Nanobody designs against a cyanobacterial GNAT family N-acetyltransferase

The starting design was a 118-residue nanobody, modelled against a GNAT family N-acetyltransferase from Cyanophyceae. Nothing here was made or assayed, so every structure and binding outcome is a prediction.

Target: MEETIRIRAINRQDWDRVLKGFEAQNMQQVLEVVRSDGQKAGTICESQDGKCYVNGHPETDYASLQAAATALMKGEAES

Starting design: EVQLQESGGGLVQAGGSLRLSCAASGSSIRGLVGGWYRQAPGKQREVVAVILGDGIKFYVDSVKGRFTISRDNAKNTVYLQMNSLKPEDTAVYYCNVENLGPNRWREWGKGTLVTVSS

Structure prediction before any mutation:
């Protein structure tokens, strides 16, 4: 069965509370990834330079949202 | 060289439906990541839906339950079925295909305009 995931933009006012290992001033988008049952799968962060990250893992950048999402869902990065 | 061509956009009344198609040429899209993005005038391009290589689908909250992304490997095409359209869905819709393997590449379509009138 295919799983369907929701992407939810996190409001800028909440970024300082949510981000781990990143400064809010360096980000342009923070996206919460939520499973169909309501559990959070993780958070994807996009920096001002367009690189994407899994929250809590500033050591690994991804060239696209889709690459970060793939890594998050495969369990290659935990957040 | 991979090229993507969107089709299916147009003018539709609120509550209506459209099906967007993104036909790929130059490479198979089997197992690749597909996505639909949209950009309204004066706004940043935003993700609408993504289908991963293994078939997991992502949707932005505002379209969940109304839009469906799919991939047809035989037709080498990614689709976006858009139902219950709202004026807020008005935008240029872009498809995206990305190969995340060793010979990584990412291509964008040129866009198809969707206008939803009230």
């Amino acid at each position: 069965m295919e799983e369907t995931i929701r992407i939810r933009a996190i409001n800028r006012q909440d970024w300082d509370r949510v981000l781990k290992g990143f400064e809010a001033q360096n980000m342009q988008q923070v996206l919460e990834v939520v499973r169909s049952d309501g559990q959070k799968a993780g958070t994807i962060c996009e920096s001002q330079d367009g690189k994407c990250y899994v929250n809590g893992h500033p050591e690994t950048d991804y060239a696209s949202l889709q690459a970060a999402a793939t890594a998050l869902m495969k369990g290659e990065a935990e957040s | 060289e991979v090229q993507l061509q969107e089709s299916g956009g147009g003018l539709v009344q609120a509550g209506g439906s459209l099906r967007l198609s993104c036909a790929a040429s130059g490479s198979s899209i089997r197992g690749l990541v597909g996505g639909w993005y949209r950009q309204a005038p004066g706004k940043q391009r935003e993700v609408v839906a993504v289908i991963l290589g293994d078939g997991i689908k992502f949707y932005v909250d505002s379209v969940k339950g109304r839009f469906t992304i799919s991939r047809d490997n035989a037709k080498n095409t990614v689709y976006l079925q858009m139902n219950s359209l709202k004026p807020e869905d008005t935008a240029v819709y872009y498809c995206n295909v990305e190969n995340l393997g060793p010979n990584r590449w990412r291509e964008w379509g040129k866009g198809t305009l969707v206008t939803v009138s009230s």

Numbering is sequential along each chain, not an antibody scheme. The binder's CDR2 lay along the target's first strand, with residues 57 to 61 making backbone hydrogen bonds to target Glu3, Ile5 and Ile7. Side chains from all three CDRs and the framework gathered around Gln66 on a target helix. Each trial modified the best design so far, called the template.

Trial 1. The binder received arginine in place of Gly34, a CDR1 residue that only grazed target Gln66. The variant ranked worse. Arginine made no more contact than glycine had, so it probably added bulk and charge without finding a partner.

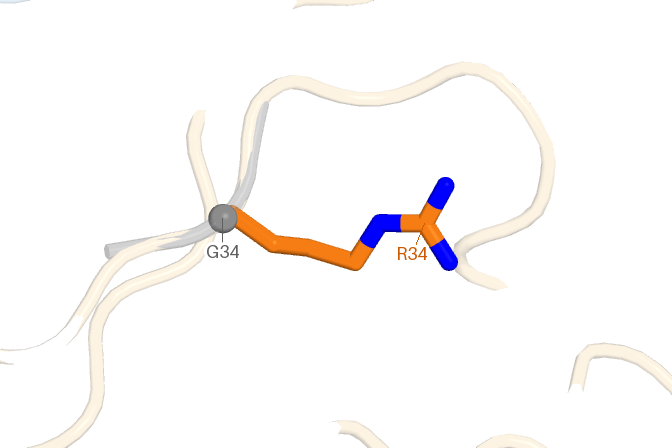
Arginine in place of Gly34, with the old side chain gray and the new one orange; target residues, blue in close-ups, are too distant to appear here. Only one of the repeated predictions is pictured each time, with dashes for its possible hydrogen bonds; a bond that most other predictions lack is treated as absent in the text.

Trial 2. Tyrosine went in place of Gly55, which sat in CDR2 at the fringe of target Glu2. Predicted binding fell sharply, and the complex could not be modelled with confidence. The CDR2 turn may need a backbone shape that glycine adopts easily, or may lack room for a ring.

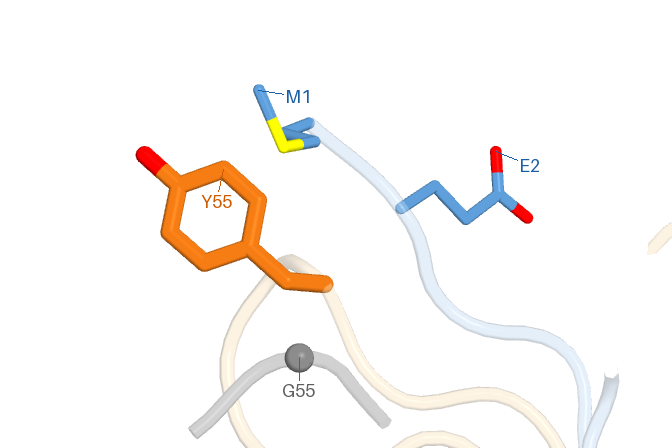
Tyrosine in place of Gly55, near target Met1 and Glu2.

Trial 3. Glutamine was tried in place of Glu98, the CDR3 residue hydrogen-bonded to target Ser64 and Gln66. By the model, this variant was far less likely to bind, and no reliable pose emerged. The two side chains are nearly the same size, which suggests that the carboxylate mattered, perhaps as a stronger acceptor for the serine hydroxyl.

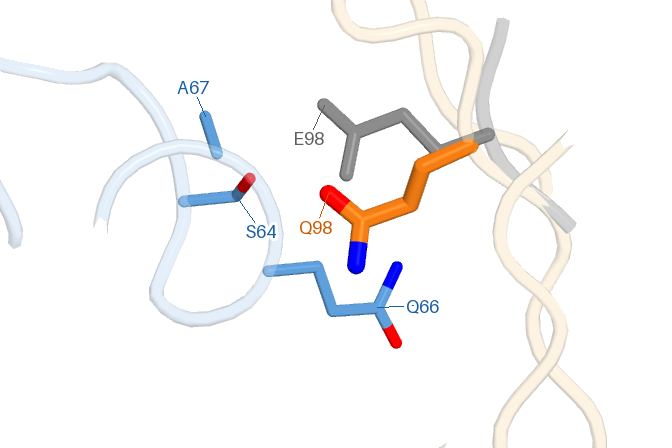
Glutamine in place of Glu98, laid onto the earlier design's pose beside target Ser64, Gln66 and Ala67.

Trial 4. Two replacements came together: serine in place of Val33 and leucine in place of Phe58. The valine, in CDR1, had rested against target Gln66, while the phenylalanine, in CDR2, had reached target Ile5, Ile7, Val33, Ala69 and Met73. The pair outperformed the template in silico and was carried forward. Ser33 hydrogen-bonded to Gln66, and Leu58 kept only Ile5 and Ile7. Elsewhere, binder Lys57 lost its salt bridge to target Glu2, and binder Glu98 traded its hydrogen bond to Gln66 for simple contact. The new polar bond or an easier fit at 58 could have helped, but this trial could not separate them.

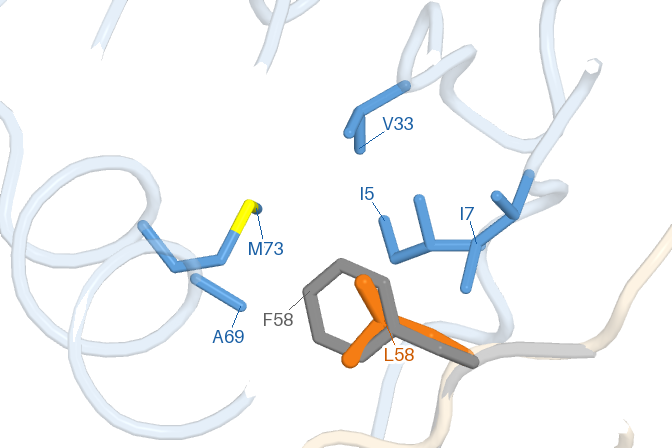
Leucine in place of Phe58, among target Ile5, Ile7, Val33, Ala69 and Met73.

Trial 5. The binder took glutamine in place of Val50, whose side chain lay against target Gln66. It ranked far worse, with no dependable placement on the target. A longer, polar side chain may have been hard to accommodate in the close quarters around Gln66.

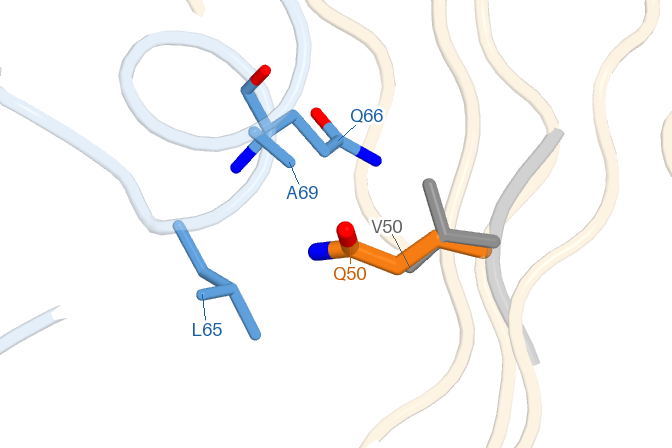
Glutamine in place of Val50, near target Leu65, Gln66 and Ala69.

Trial 6. Tyrosine was put in place of Lys57, which by now held the target only through a backbone hydrogen bond to Ile5. The replacement was predicted to boost binding, and the variant became the template. Tyr57 leaned on target Glu2 and made backbone bonds to both Glu3 and Ile5, while binder Gly55 gained one to Glu3. The ring plausibly steadied the start of the target strand and extended the pairing.

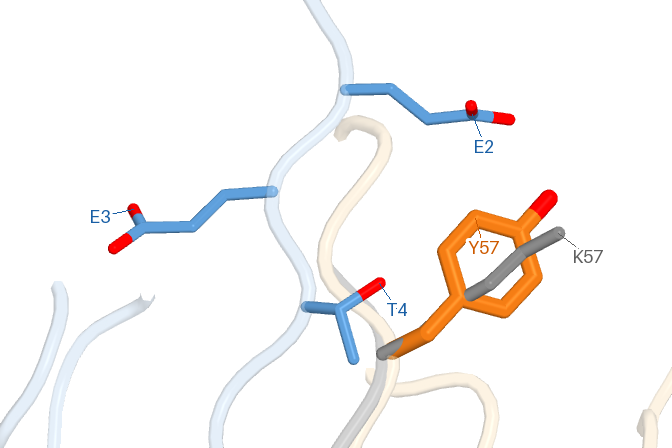
Tyrosine in place of Lys57, alongside target Glu2, Glu3 and Thr4.

Trial 7. Isoleucine was tested in place of Tyr57, the residue covering target Glu2 and pairing with Glu3 and Ile5. The result was a much poorer predicted binder. Ile57 kept both backbone bonds, but the Glu2 contact disappeared, as did the bond from binder Gly55 to Glu3. A hydrophobic, strand-favoring residue was apparently no substitute for the reach and flat face of the ring.

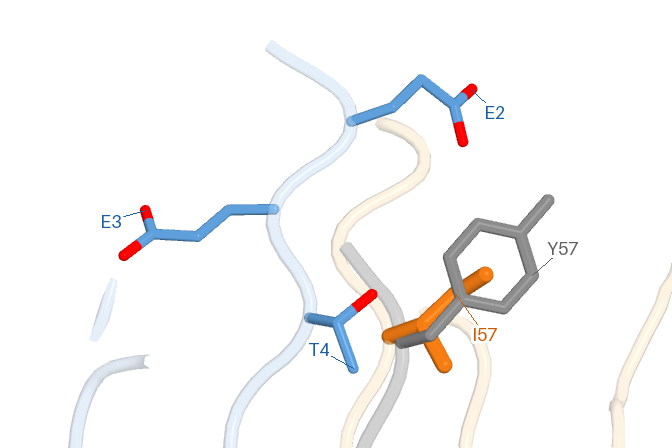
Isoleucine in place of Tyr57, alongside target Glu2, Glu3 and Thr4.

Trial 8. CDR3 received arginine in place of Glu98 and leucine in place of Arg104. The glutamate had hydrogen-bonded to target Ser64, and Arg104 had only brushed target Tyr62 and Ala67. The variant underperformed by a wide margin in silico, and its pose was too uncertain to interpret. Losing the carboxylate at 98 was a likely cause, given trial 3, though leucine may have contributed.

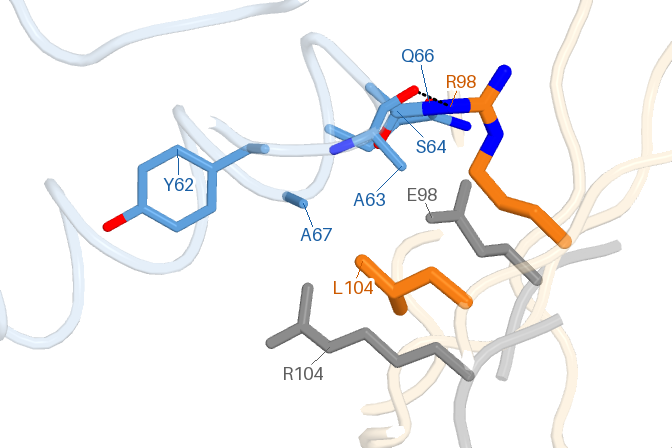
Arginine in place of Glu98 and leucine in place of Arg104, near target Tyr62, Ala63, Ser64, Gln66 and Ala67.

Trial 9. Glutamine went in place of Gly35, which had minimal contact with target Gln66. The model made binding much less likely. Gln35 pressed against Gln66, but binder Ser33 and Tyr37 both lost their hydrogen bonds to it, and binder Gln44 lost one to target Gln28. Glycine had probably left the space that Gln66 needed to meet its partners.

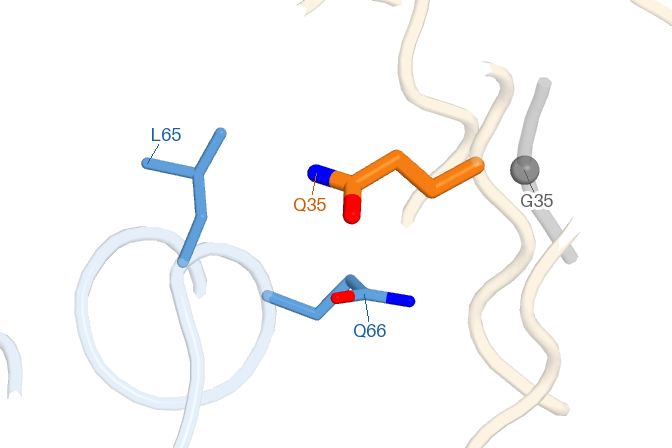
Glutamine in place of Gly35, next to target Leu65 and Gln66.

Trial 10. The variant carried aspartate in place of Val50, a nonpolar neighbor of target Gln66. This was predicted to diminish binding greatly. Asp50 did hydrogen-bond to Gln66, but binder Ser33 no longer did, and binder Val47 and Leu52 came away from target Leu65 and Ala69, respectively. Together with trial 5, this suggested that the position suits a compact nonpolar residue, since a sheltered polar group must pay for shedding water.

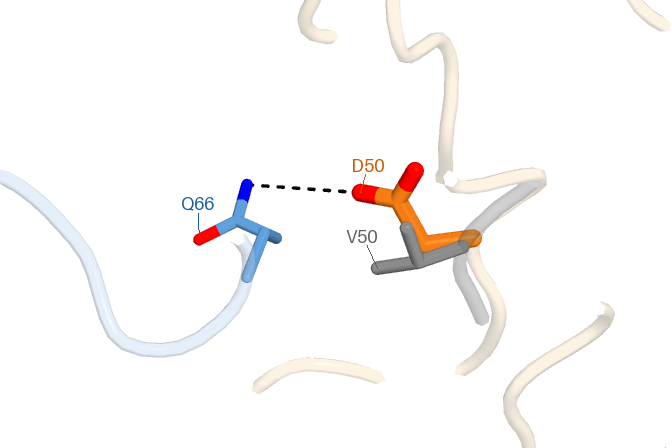
Aspartate in place of Val50, beside target Gln66.

Trial 11. Tyrosine was introduced in place of Arg104, which had skimmed target Tyr62 and Ala67. The design ranked better and took over as the template. Tyr104 settled against target Ala63, and binder Glu98 regained contact with Gln66. A rigid ring likely covered this small nonpolar patch better than a flexible, charged chain had.

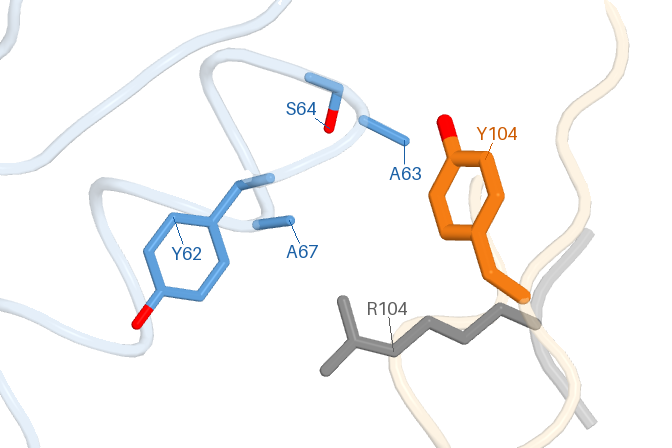
Tyrosine in place of Arg104, near target Tyr62, Ala63, Ser64 and Ala67.

Trial 12. Phenylalanine returned in place of Leu58, which was nestled against target Ile5 and Ile7. The variant was a poorer predicted binder. The ring again reached target Val33, Ala69 and Met73, and binder Val47 took over from Val60 in touching Ile7. The wider contacts did not explain the decline, though the ring may have fitted too tightly. This single replacement showed that leucine was preferred, at least in this template.

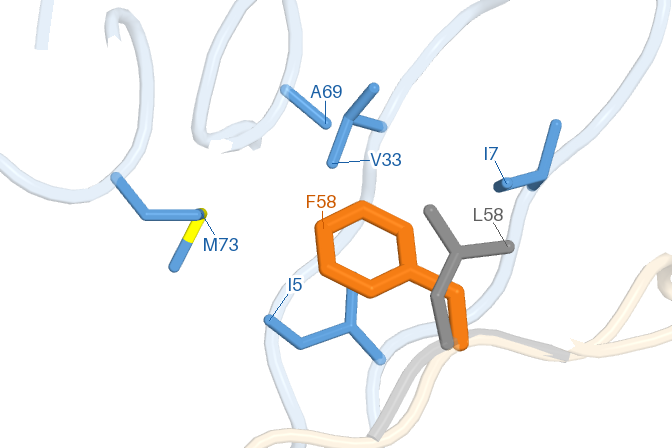
Phenylalanine in place of Leu58, among target Ile5, Ile7, Val33, Ala69 and Met73.

Trial 13. Asparagine in place of Ser33 was combined with valine in place of Leu52. The serine had hydrogen-bonded to target Gln66, and the leucine had spanned Gln66 and Ala69. In silico, the pair heavily underperformed the template. Asn33 made only glancing contact with target Gln66 and Thr70, Val52 touched Thr70 instead of the former partners, and binder Leu100 left Gln66. Either replacement could have loosened the hold on the helix.

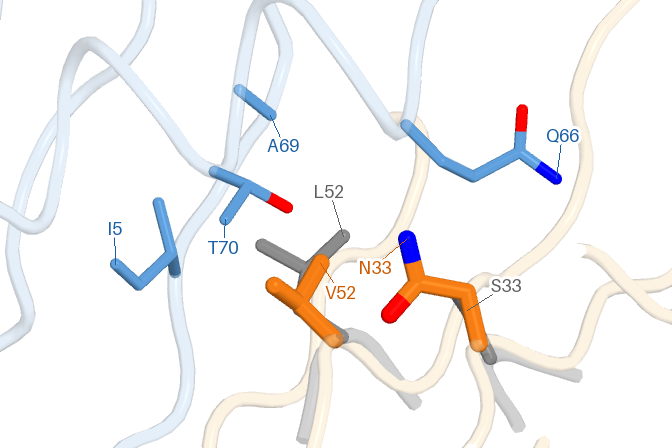
Valine in place of Leu52 and asparagine in place of Ser33, near target Ile5, Gln66, Ala69 and Thr70.

Trial 14. The binder received methionine in place of Gly35, at the edge of target Gln66, and isoleucine in place of Leu58, against target Ile5 and Ile7. It ranked far worse. Ile58 kept the same partners, while Met35 contacted Gln66. Binder Ser33 and Tyr37 again lost their hydrogen bonds to Gln66, although Glu98 gained one. The resemblance to trial 9 pointed to crowding at 35, without clearing isoleucine.

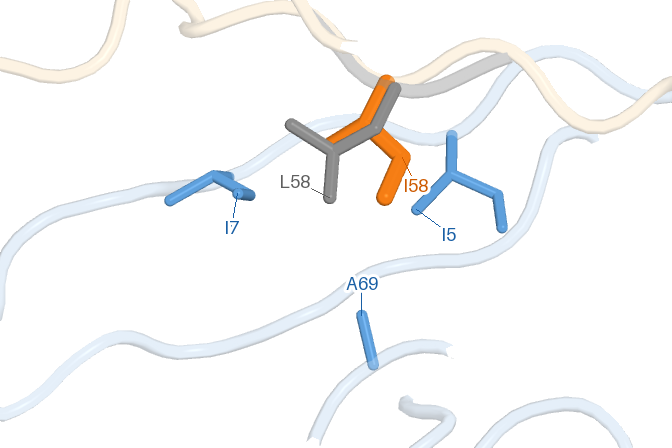
Isoleucine in place of Leu58, near target Ile5, Ile7 and Ala69.

Trial 15. Tryptophan went in place of Tyr59, and histidine in place of Tyr104. Tyr59 had lain over target Thr4 and made backbone bonds to Ile5 and Ile7, while Tyr104 had covered target Ala63. By the model, the variant was far less likely to bind. Trp59 preserved the strand contacts, but His104 scarcely reached target Ala63 and Ser64, and binder Tyr37 and Val60 lost packing against Gln66 and Ile7, respectively. The smaller ring at 104 may have been a weaker cover, though the effect of tryptophan could not be separated.

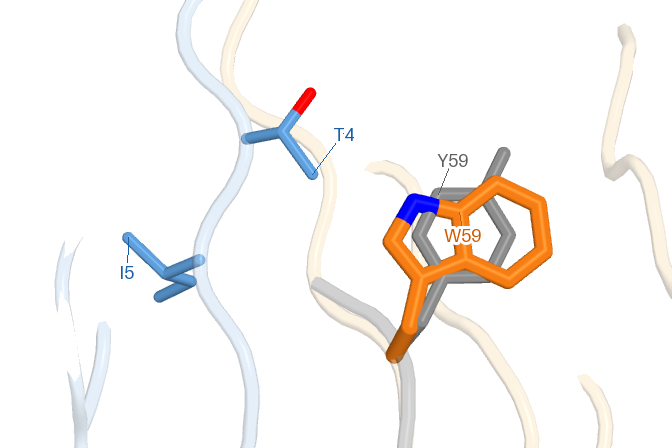
Tryptophan in place of Tyr59, beside target Thr4 and Ile5.

Trial 16. Serine was put in place of both Gly34, which grazed target Gln66, and Tyr57, which covered target Glu2 and paired with the strand. The combination was predicted to diminish binding sharply. Ser34 added no real contact, and Ser57 kept its backbone bonds but lost Glu2. Binder Gly55 lost its bond to Glu3, and binder Leu52 left Gln66 and Ala69. The losses along the strand echoed trial 7 and implicated the missing ring, though Ser34 may also have cost something.

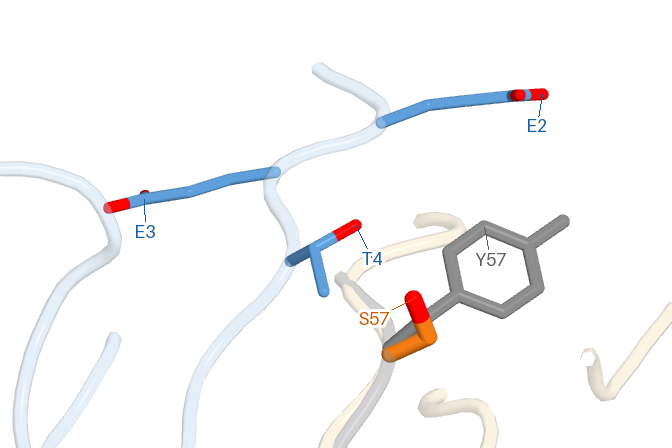
Serine in place of Tyr57, alongside target Glu2, Glu3 and Thr4.

The best design was the template from trial 11, carrying Ser33, Tyr57, Leu58 and Tyr104. It was a far better predicted binder than the starting design, and its interface was modelled with confidence.

Final design: EVQLQESGGGLVQAGGSLRLSCAASGSSIRGLSGGWYRQAPGKQREVVAVILGDGIYLYVDSVKGRFTISRDNAKNTVYLQMNSLKPEDTAVYYCNVENLGPNYWREWGKGTLVTVSS

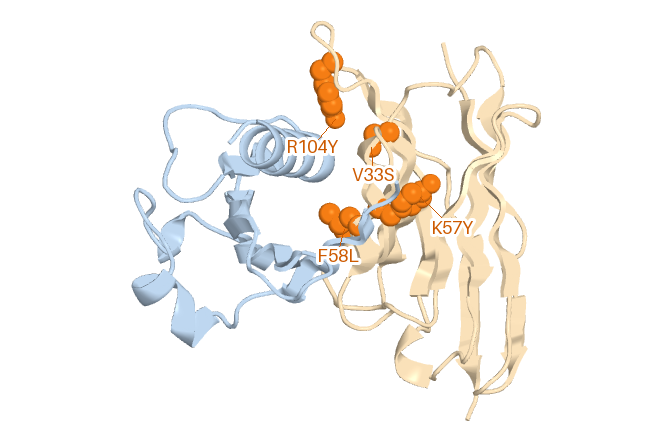
The whole final complex, with the target pale blue, the binder pale orange and the side chains that differ from the start as orange spheres.

The predictions favor a binder that holds both the target's first strand and its helix. Along the strand, binder residues 55, 57, 59 and 61 supplied backbone bonds to target Glu3, Ile5 and Ile7. The preferred side chains were tyrosine at 57 over Glu2 and leucine at 58 against Ile5 and Ile7. Binder Asp61, never varied, formed salt bridges to target Arg6 and Arg8.

At the helix, the predictions favor a roomy pocket for target Gln66, with hydrogen bonds from binder Ser33, Tyr37 and Asn96 and nonpolar walls from Val50, Leu52 and Leu100, although not all of these were tested individually. They also favor glutamate at 98 for target Ser64 and tyrosine at 104 for target Ala63. They argue against bulky side chains at glycines 34, 35 and 55, polar residues at 50, and giving up the carboxylate at 98 or the ring at 57. Added contact was no guarantee of better predicted binding, especially where it displaced the existing partners of Gln66.